Biochemist: The target is holo-[acyl-carrier-protein] synthase from a Clostridiales bacterium, with this sequence: MIANGVDIVSIRRVEEACARSGEAFWRRVLSEEERAIIPRNDKRKTEFLAGRFAAKEAVSKALGTGIGGEGVAMTDMKILAKENGAPYVLLSGRAKEVYERYQGRSISISISHDEGMAVAFCCIEWEKAEGEA

The starting design is a 76-residue minibinder: KLLDEKEASRLFFRLWRKLAKDIDPLDLFEQYVKFMKRLEEKRKKRKKKPKKSSEEDFFEIFKEVAREYLRENKKR

Structure prediction before any mutation:
Amino acid sequence: MIANGVDIVSIRRVEEACARSGEAFWRRVLSEEERAIIPRNDKRKTEFLAGRFAAKEAVSKALGTGIGGEGVAMTDMKILAKENGAPYVLLSGRAKEVYERYQGRSISISISHDEGMAVAFCCIEWEKAEGEA
Amino acid sequence: KLLDEKEASRLFFRLWRKLAKDIDPLDLFEQYVKFMKRLEEKRKKRKKKPKKSSEEDFFEIFKEVAREYLRENKKR
Repeated sequence: MIANGVDIVSIRRVEEACARSGEAFWRRVLSEEERAIIPRNDKRKTEFLAGRFAAKEAVSKALGTGIGGEGVAMTDMKILAKENGAPYVLLSGRAKEVYERYQGRSISISISHDEGMAVAFCCIEWEKAEGEA
Repeated sequence: KLLDEKEASRLFFRLWRKLAKDIDPLDLFEQYVKFMKRLEEKRKKRKKKPKKSSEEDFFEIFKEVAREYLRENKKR
């Protein structure tokens, strides 16, 4: 069984949200591990945040919960980078519990930026969906 | 009657989705951040500075944030 999630977000809108709420916003989007890899350049920082927001929304859709659904927090969906720069997902907390409840086999994501937008796609392969709670 | 941060977050999203079913995810998350900041500030201003927030403070602030949102987005 395959479940998908996609999300598109305006980079400028994320920048504006950060300007309004500052650290309170991005601390609730990014886990501690993710904050360690925030780019220093302001433009790249904003693109990074927008990409991560879109990615986490996409993951939450693929999980079937949405953000906040079943107690799944943005910080429970860590988006990290492989050596070659490709993003990957590590789930913790409630997100991990949901993933394991439905017997997830694999989870993958892709993130792109173009024309002021960040887009992310998530694919989860489930063992079987029939016994879902 | 007391809520830790995880419980407050869970209740916020459950209630807000009843209020605005089709809210844009970024807008929703901004309301969540605004709500959590105010809840935390209210908690810290209590004489005892408790580790958890009361349900009374939760609903007071939730209504405040919800009213502001609906006023700004009355045509939605």

Where does it sit?

Structural biologist: Every structure and binding outcome here comes from computation rather than experiment. The target offers a hydrophobic patch, including V14, F25, V29, F53 and M74, bordered by R13, R20 and R28. The binder's second helix puts L26 and F29 on that patch, while its D24, D27, E30 and E40 pair with those arginines. Its first helix lies along the target's glycine-rich loop, I67 to A73.

Biochemist: The starting design is our incumbent, the best so far. Would L to M at position 26 with E to Q at position 30 make predicted binding worse or better?

Structural biologist: The binder's L26 rests on the target's R13, V14, F25 and F53, and E30 lies against A17 and forms a salt bridge with R20. Predicted binding is far worse, and the variant has no reliable placement. Methionine is more flexible than leucine and glutamine lacks the charge, so either could be responsible.

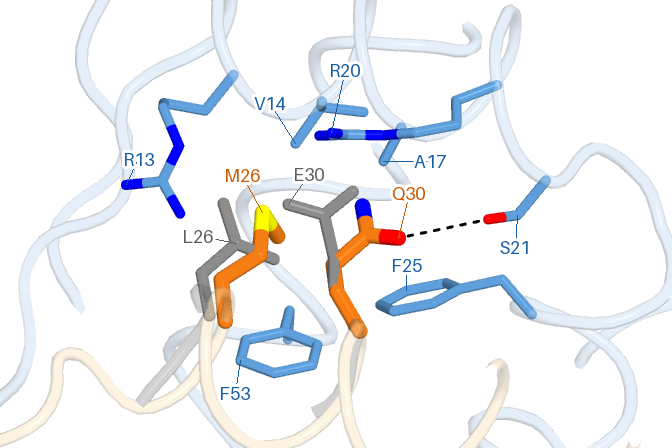
L to M at position 26 and E to Q at position 30 near target R13, R20, F25 and F53, with old side chains gray, new ones orange and target residues blue. Throughout, dashed lines are the polar contacts of just the one model drawn; the text follows the consensus of the predictions, so the two can differ.

Biochemist: Take F to N at position 13, L to Q at position 26 and Y to E at position 32. True or false: this variant and the incumbent bind about equally?

Structural biologist: The binder's F13 covers target I67 and G68, L26 sits on the hydrophobic patch, and Y32 leans on target R28. False: it is predicted to bind far worse, with no convincing docked structure. Making all these side chains small or polar probably sacrifices too much packing.

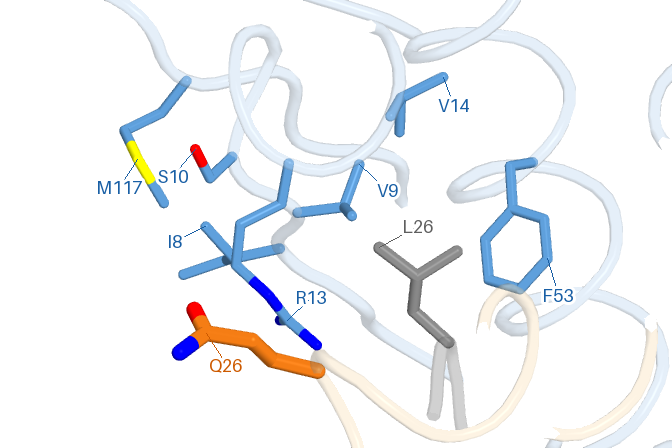
L to Q at position 26, overlaid on the incumbent's pose, near target V9, R13, V14 and F53.

Biochemist: What happens with L to V at position 26, F to L at position 29 and E to S at position 30?

Structural biologist: Between L26 and E30, the binder's F29 nestles among target F25, R28, V29, F53, I67 and M74. Predicted binding drops sharply, and the binder's placement becomes uncertain. Each replacement is smaller, so the patch is plausibly underfilled, and serine cannot form the R20 salt bridge.

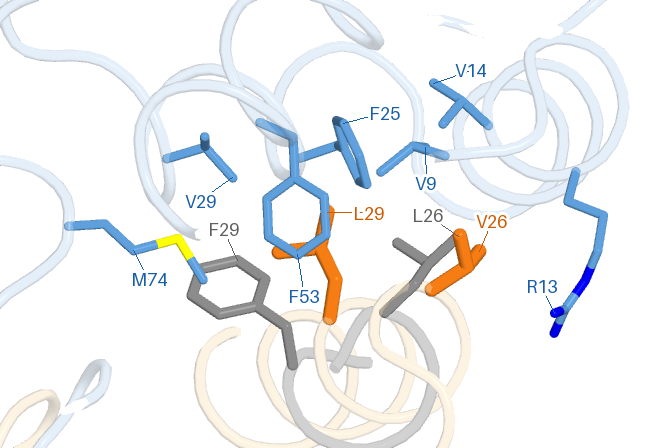
F to L at position 29 and L to V at position 26, near target V14, F25, F53 and M74.

Biochemist: What's the outcome of K to P at position 6 with L to R at position 11?

Structural biologist: Both lie in the binder's first helix, without persistent target contact. The prediction is an improvement, so this becomes the incumbent. P6 packs against target R94, while R11 makes no lasting contact. The binder's E5 now pairs with R28, V33 also reaches R28, and R10 shifts from G71 to E70. Binder P25 and K37 lose their contacts with E57 and A24. Proline near the helix start may help reseat it, though neither mutation is tested alone.

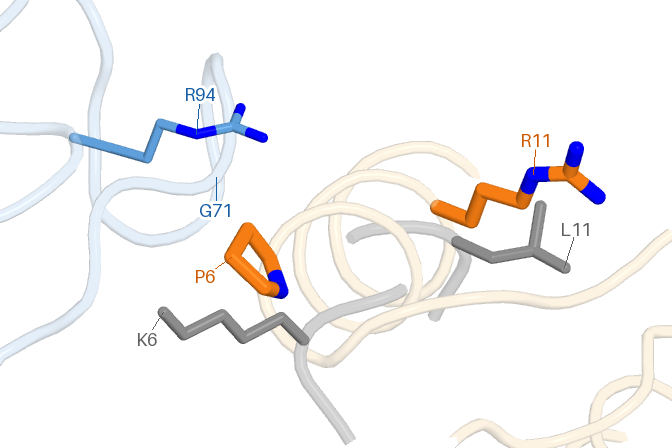
K to P at position 6 and L to R at position 11, with target G71 and R94.

Biochemist: Is R to D at position 10, with F to M at position 13 and E to K at position 30, predicted to improve on that?

Structural biologist: The binder's R10 lies against target E70, F13 against the loop, and E30 against A17 and R20. No, it is predicted to be a large step backward, with no dependable binding arrangement. The charge reversals would put acid beside E70 and base beside R20, so repulsion is a reasonable suspect, as is losing the aromatic ring.

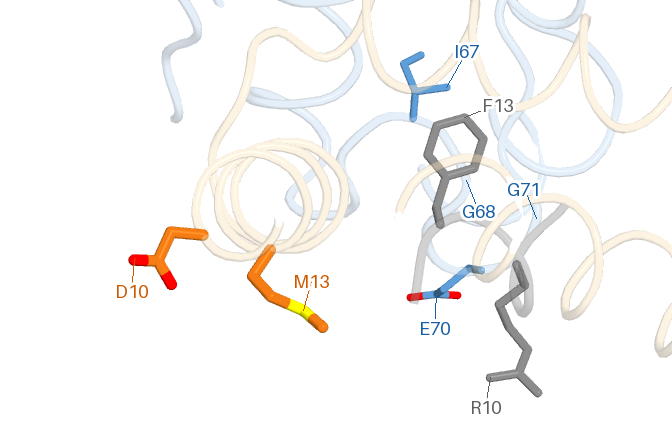
F to M at position 13 and R to D at position 10, overlaid on the incumbent's pose, near target I67, G68 and E70.

Biochemist: Do D to E at position 4, F to Y at position 13 and V to T at position 33 give the target a stronger partner?

Structural biologist: The binder's D4 has no regular contact, F13 covers I67 and G68, and V33 meets target A24, F25 and R28. No, the prediction is a weaker one. Y13 and T33 keep the same neighbours and E4 stays free, so the contacts don't explain it. Added hydroxyls may be unwelcome on these largely nonpolar surfaces.

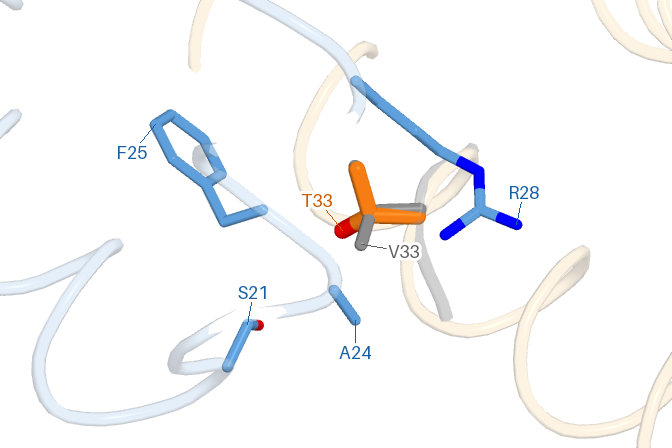
V to T at position 33, near target A24, F25 and R28.

Biochemist: Would F to A at position 13, alone, make things worse or better?

Structural biologist: That is the ring over target I67 and G68. Predicted binding is far worse, and no trustworthy complex emerges, this time from a single mutation. Glycine leaves the loop's backbone exposed, and a flat ring can probably cover it as a methyl group cannot.

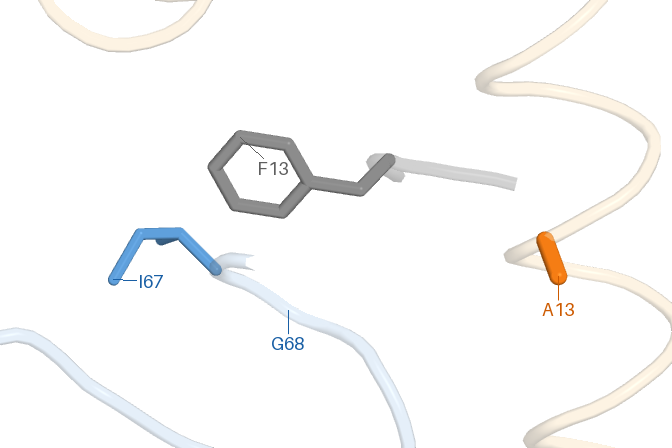
F to A at position 13, overlaid on the incumbent's pose, beside target I67 and G68.

Biochemist: Claim: D to F at position 4, R to N at position 10 and V to A at position 33 leave binding about equal. True?

Structural biologist: The binder's D4 is off the interface, R10 meets E70, and V33 meets A24, F25 and R28. False: the variant is expected to bind far worse, and its position is unresolved. Shortening residues 10 and 33 could loosen both helices, but the effects can't be separated.

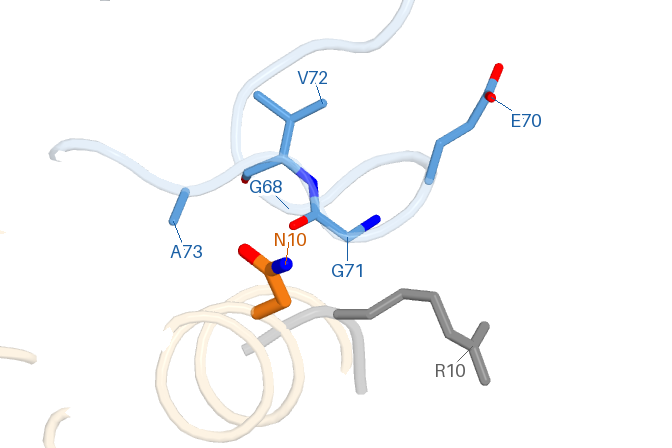
R to N at position 10, near target G68, E70 and G71.

Biochemist: What happens with S to I at position 9?

Structural biologist: The binder's S9 only grazes target G68. Predicted binding goes up, and this is the new incumbent. I9 packs against G68 and G71, although the salt bridge from binder E5 to R28 disappears. The larger hydrophobic side chain likely fills space over the loop that serine leaves open.

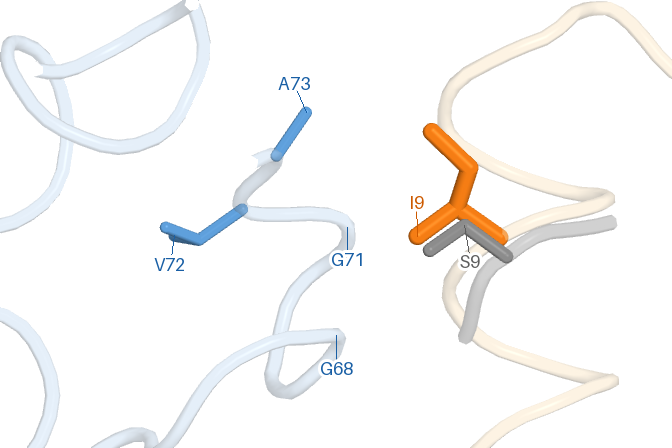
S to I at position 9, near target G68, G71 and A73.

Biochemist: What's the outcome of E to D at position 40, K to G at position 51 and N to R at position 73?

Structural biologist: The binder's E40 pairs with target R28, while K51 in a loop and N73 in the third helix have no stable target contact. An improvement is predicted, and all three carry forward. D40 keeps the salt bridge, G51 and R73 remain off the interface, and binder E5 regains R28. The shorter acid may position that arginine better, but no mutation can be credited individually.

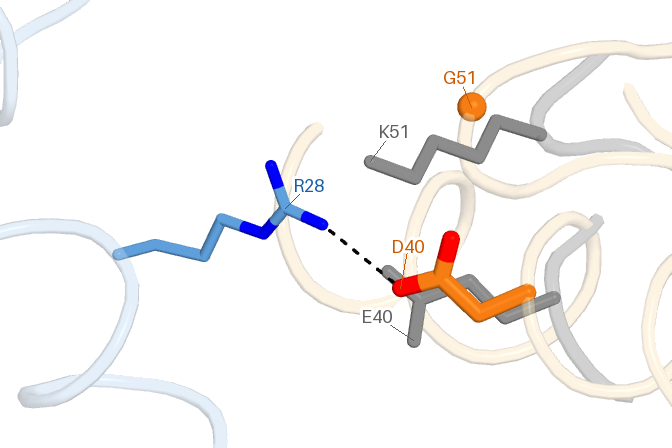
E to D at position 40 and K to G at position 51, with target R28.

Biochemist: Is D to F at position 40 predicted to be an improvement?

Structural biologist: D40 forms that salt bridge with R28. No, predicted binding falls a long way, leaving no credible docking. Both glutamate and aspartate serve here, which suggests that the negative charge matters, although the ring's bulk may also hurt.

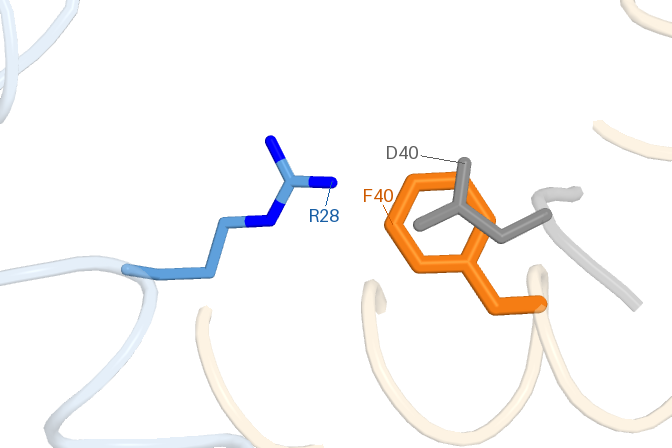
D to F at position 40, overlaid on the incumbent's pose, beside target R28.

Biochemist: Does R to K at position 10 make a stronger partner?

Structural biologist: The binder's R10 rests against target E70. No, the predicted partner is equivalent, so arginine stays. Lysine keeps the contact, suggesting that either long, positive side chain suffices. That fits the earlier aspartate and asparagine variants, though those carry other mutations.

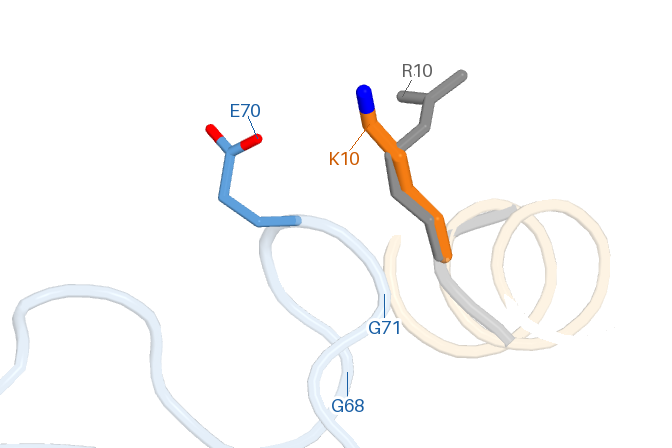
R to K at position 10, near target G68, E70 and G71.

Biochemist: Would F to D at position 59 be worse or better?

Structural biologist: F59, in the binder's third helix, has no sustained target contact. Neither, by the prediction, and the incumbent stands. Aspartate is also clear of the target, which probably explains why so drastic a swap matters so little.

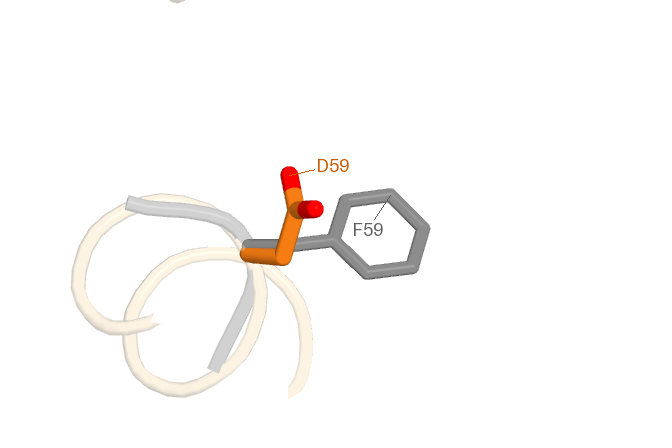
F to D at position 59, with no target residue close enough to draw.

Biochemist: True or false: L to A at position 26, E to K at position 30 and Y to W at position 32 leave binding about equal?

Structural biologist: L26 fills the patch, E30 touches A17 and F25 while pairing with R20, and Y32 packs against and hydrogen-bonds to R28. False: computed binding is far worse, with no settled placement. Alanine would leave a gap, lysine would face an arginine, and tryptophan lacks tyrosine's hydroxyl. Any of these could contribute.

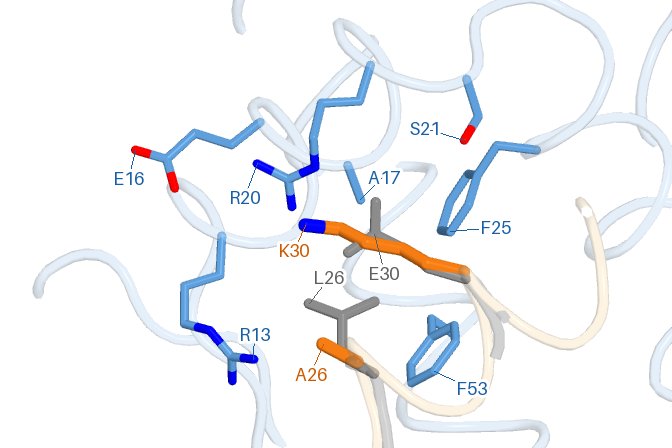
L to A at position 26 and E to K at position 30, overlaid on the incumbent's pose, near target R13, R20, F25 and F53.

Biochemist: What happens with L to G at position 15?

Structural biologist: L15 is in the binder's first helix but doesn't engage the target. Predicted binding stays put, so leucine remains. Glycine makes no contact either. It generally destabilizes helices, but no binding cost shows here.

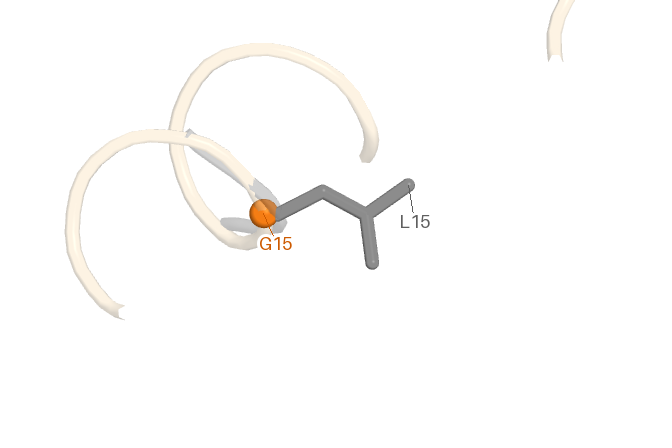
L to G at position 15, with no target residue near enough to show.

Biochemist: What's the outcome of F to I at position 13, D to Q at position 27 and M to W at position 36?

Structural biologist: The binder's F13 covers I67 and G68, D27 pairs with target R13, and M36 lies against R28. A large reduction is predicted. I13 only brushes the loop, Q27 hardly reaches R13, and W36 still meets R28. Binder P6 and I9 gain loop contacts, but R10 loses E70, Y32 loses its packing against R28, and R17 loses its hydrogen bond to the I67 backbone. Losing both a ring and a salt bridge may unsettle the fit.

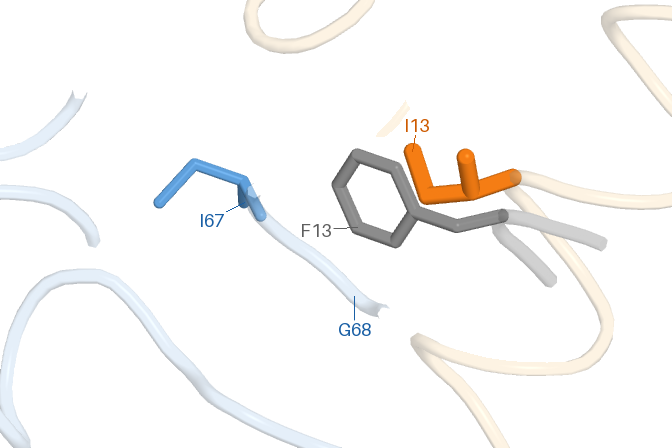
F to I at position 13, beside target I67 and G68.

Biochemist: Is E to R at position 60 predicted to be an improvement?

Structural biologist: E60, in the binder's third helix, makes no consistent target contact. No, the prediction is roughly equal, and glutamate stays. Arginine finds no partner either, so charge seems unimportant here.

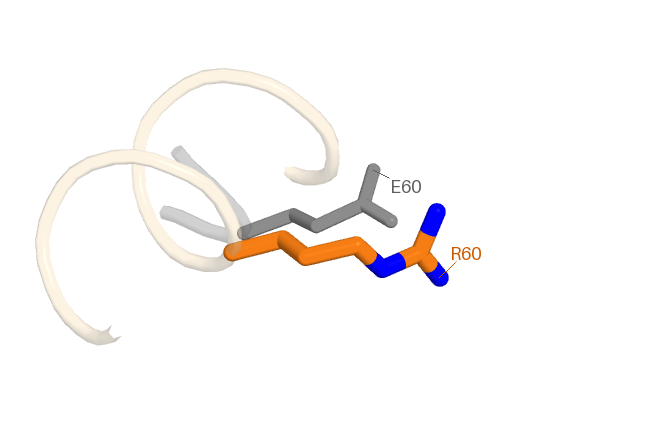
E to R at position 60, with no target residue within drawing range.

Biochemist: Which design is best overall?

Structural biologist: The one carrying P6, I9, R11, D40, G51 and R73. It is predicted to bind far better than the start, with a confidently modelled interface: KLLDEPEAIRRFFRLWRKLAKDIDPLDLFEQYVKFMKRLDEKRKKRKKKPGKSSEEDFFEIFKEVAREYLRERKKR

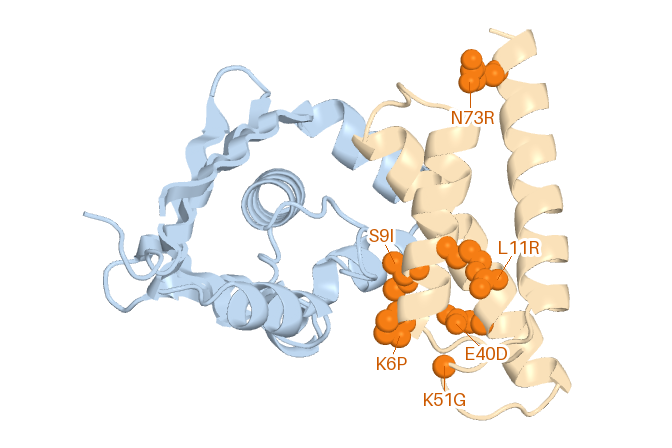
The whole final complex, target pale blue and binder pale orange, with side chains that differ from the start as orange spheres.

Biochemist: So what does this target want from a binder?

Structural biologist: The predictions favor hydrophobic packing ringed by acids. The binder's L26, F29 and V33 cover the patch around target F25. Binder D24 and D27 pair with R13, E30 with R20, and E5 and D40 with R28, which binder Y32 and M36 also flank. Along the glycine-rich loop, they favor phenylalanine at binder position 13, isoleucine at 9, arginine or lysine at 10, and R17 reaching the backbone, with P6 nearby against target R94.

They disfavor shrinking the hydrophobic side chains or making them polar, and removing or reversing the acids that face arginines. Single mutations support positions 9, 10, 13 and 40 most directly, while the rest depends on combined mutations or modelled contacts. Positions 15, 59 and 60 tolerate the substitutions tried but show no predicted gain.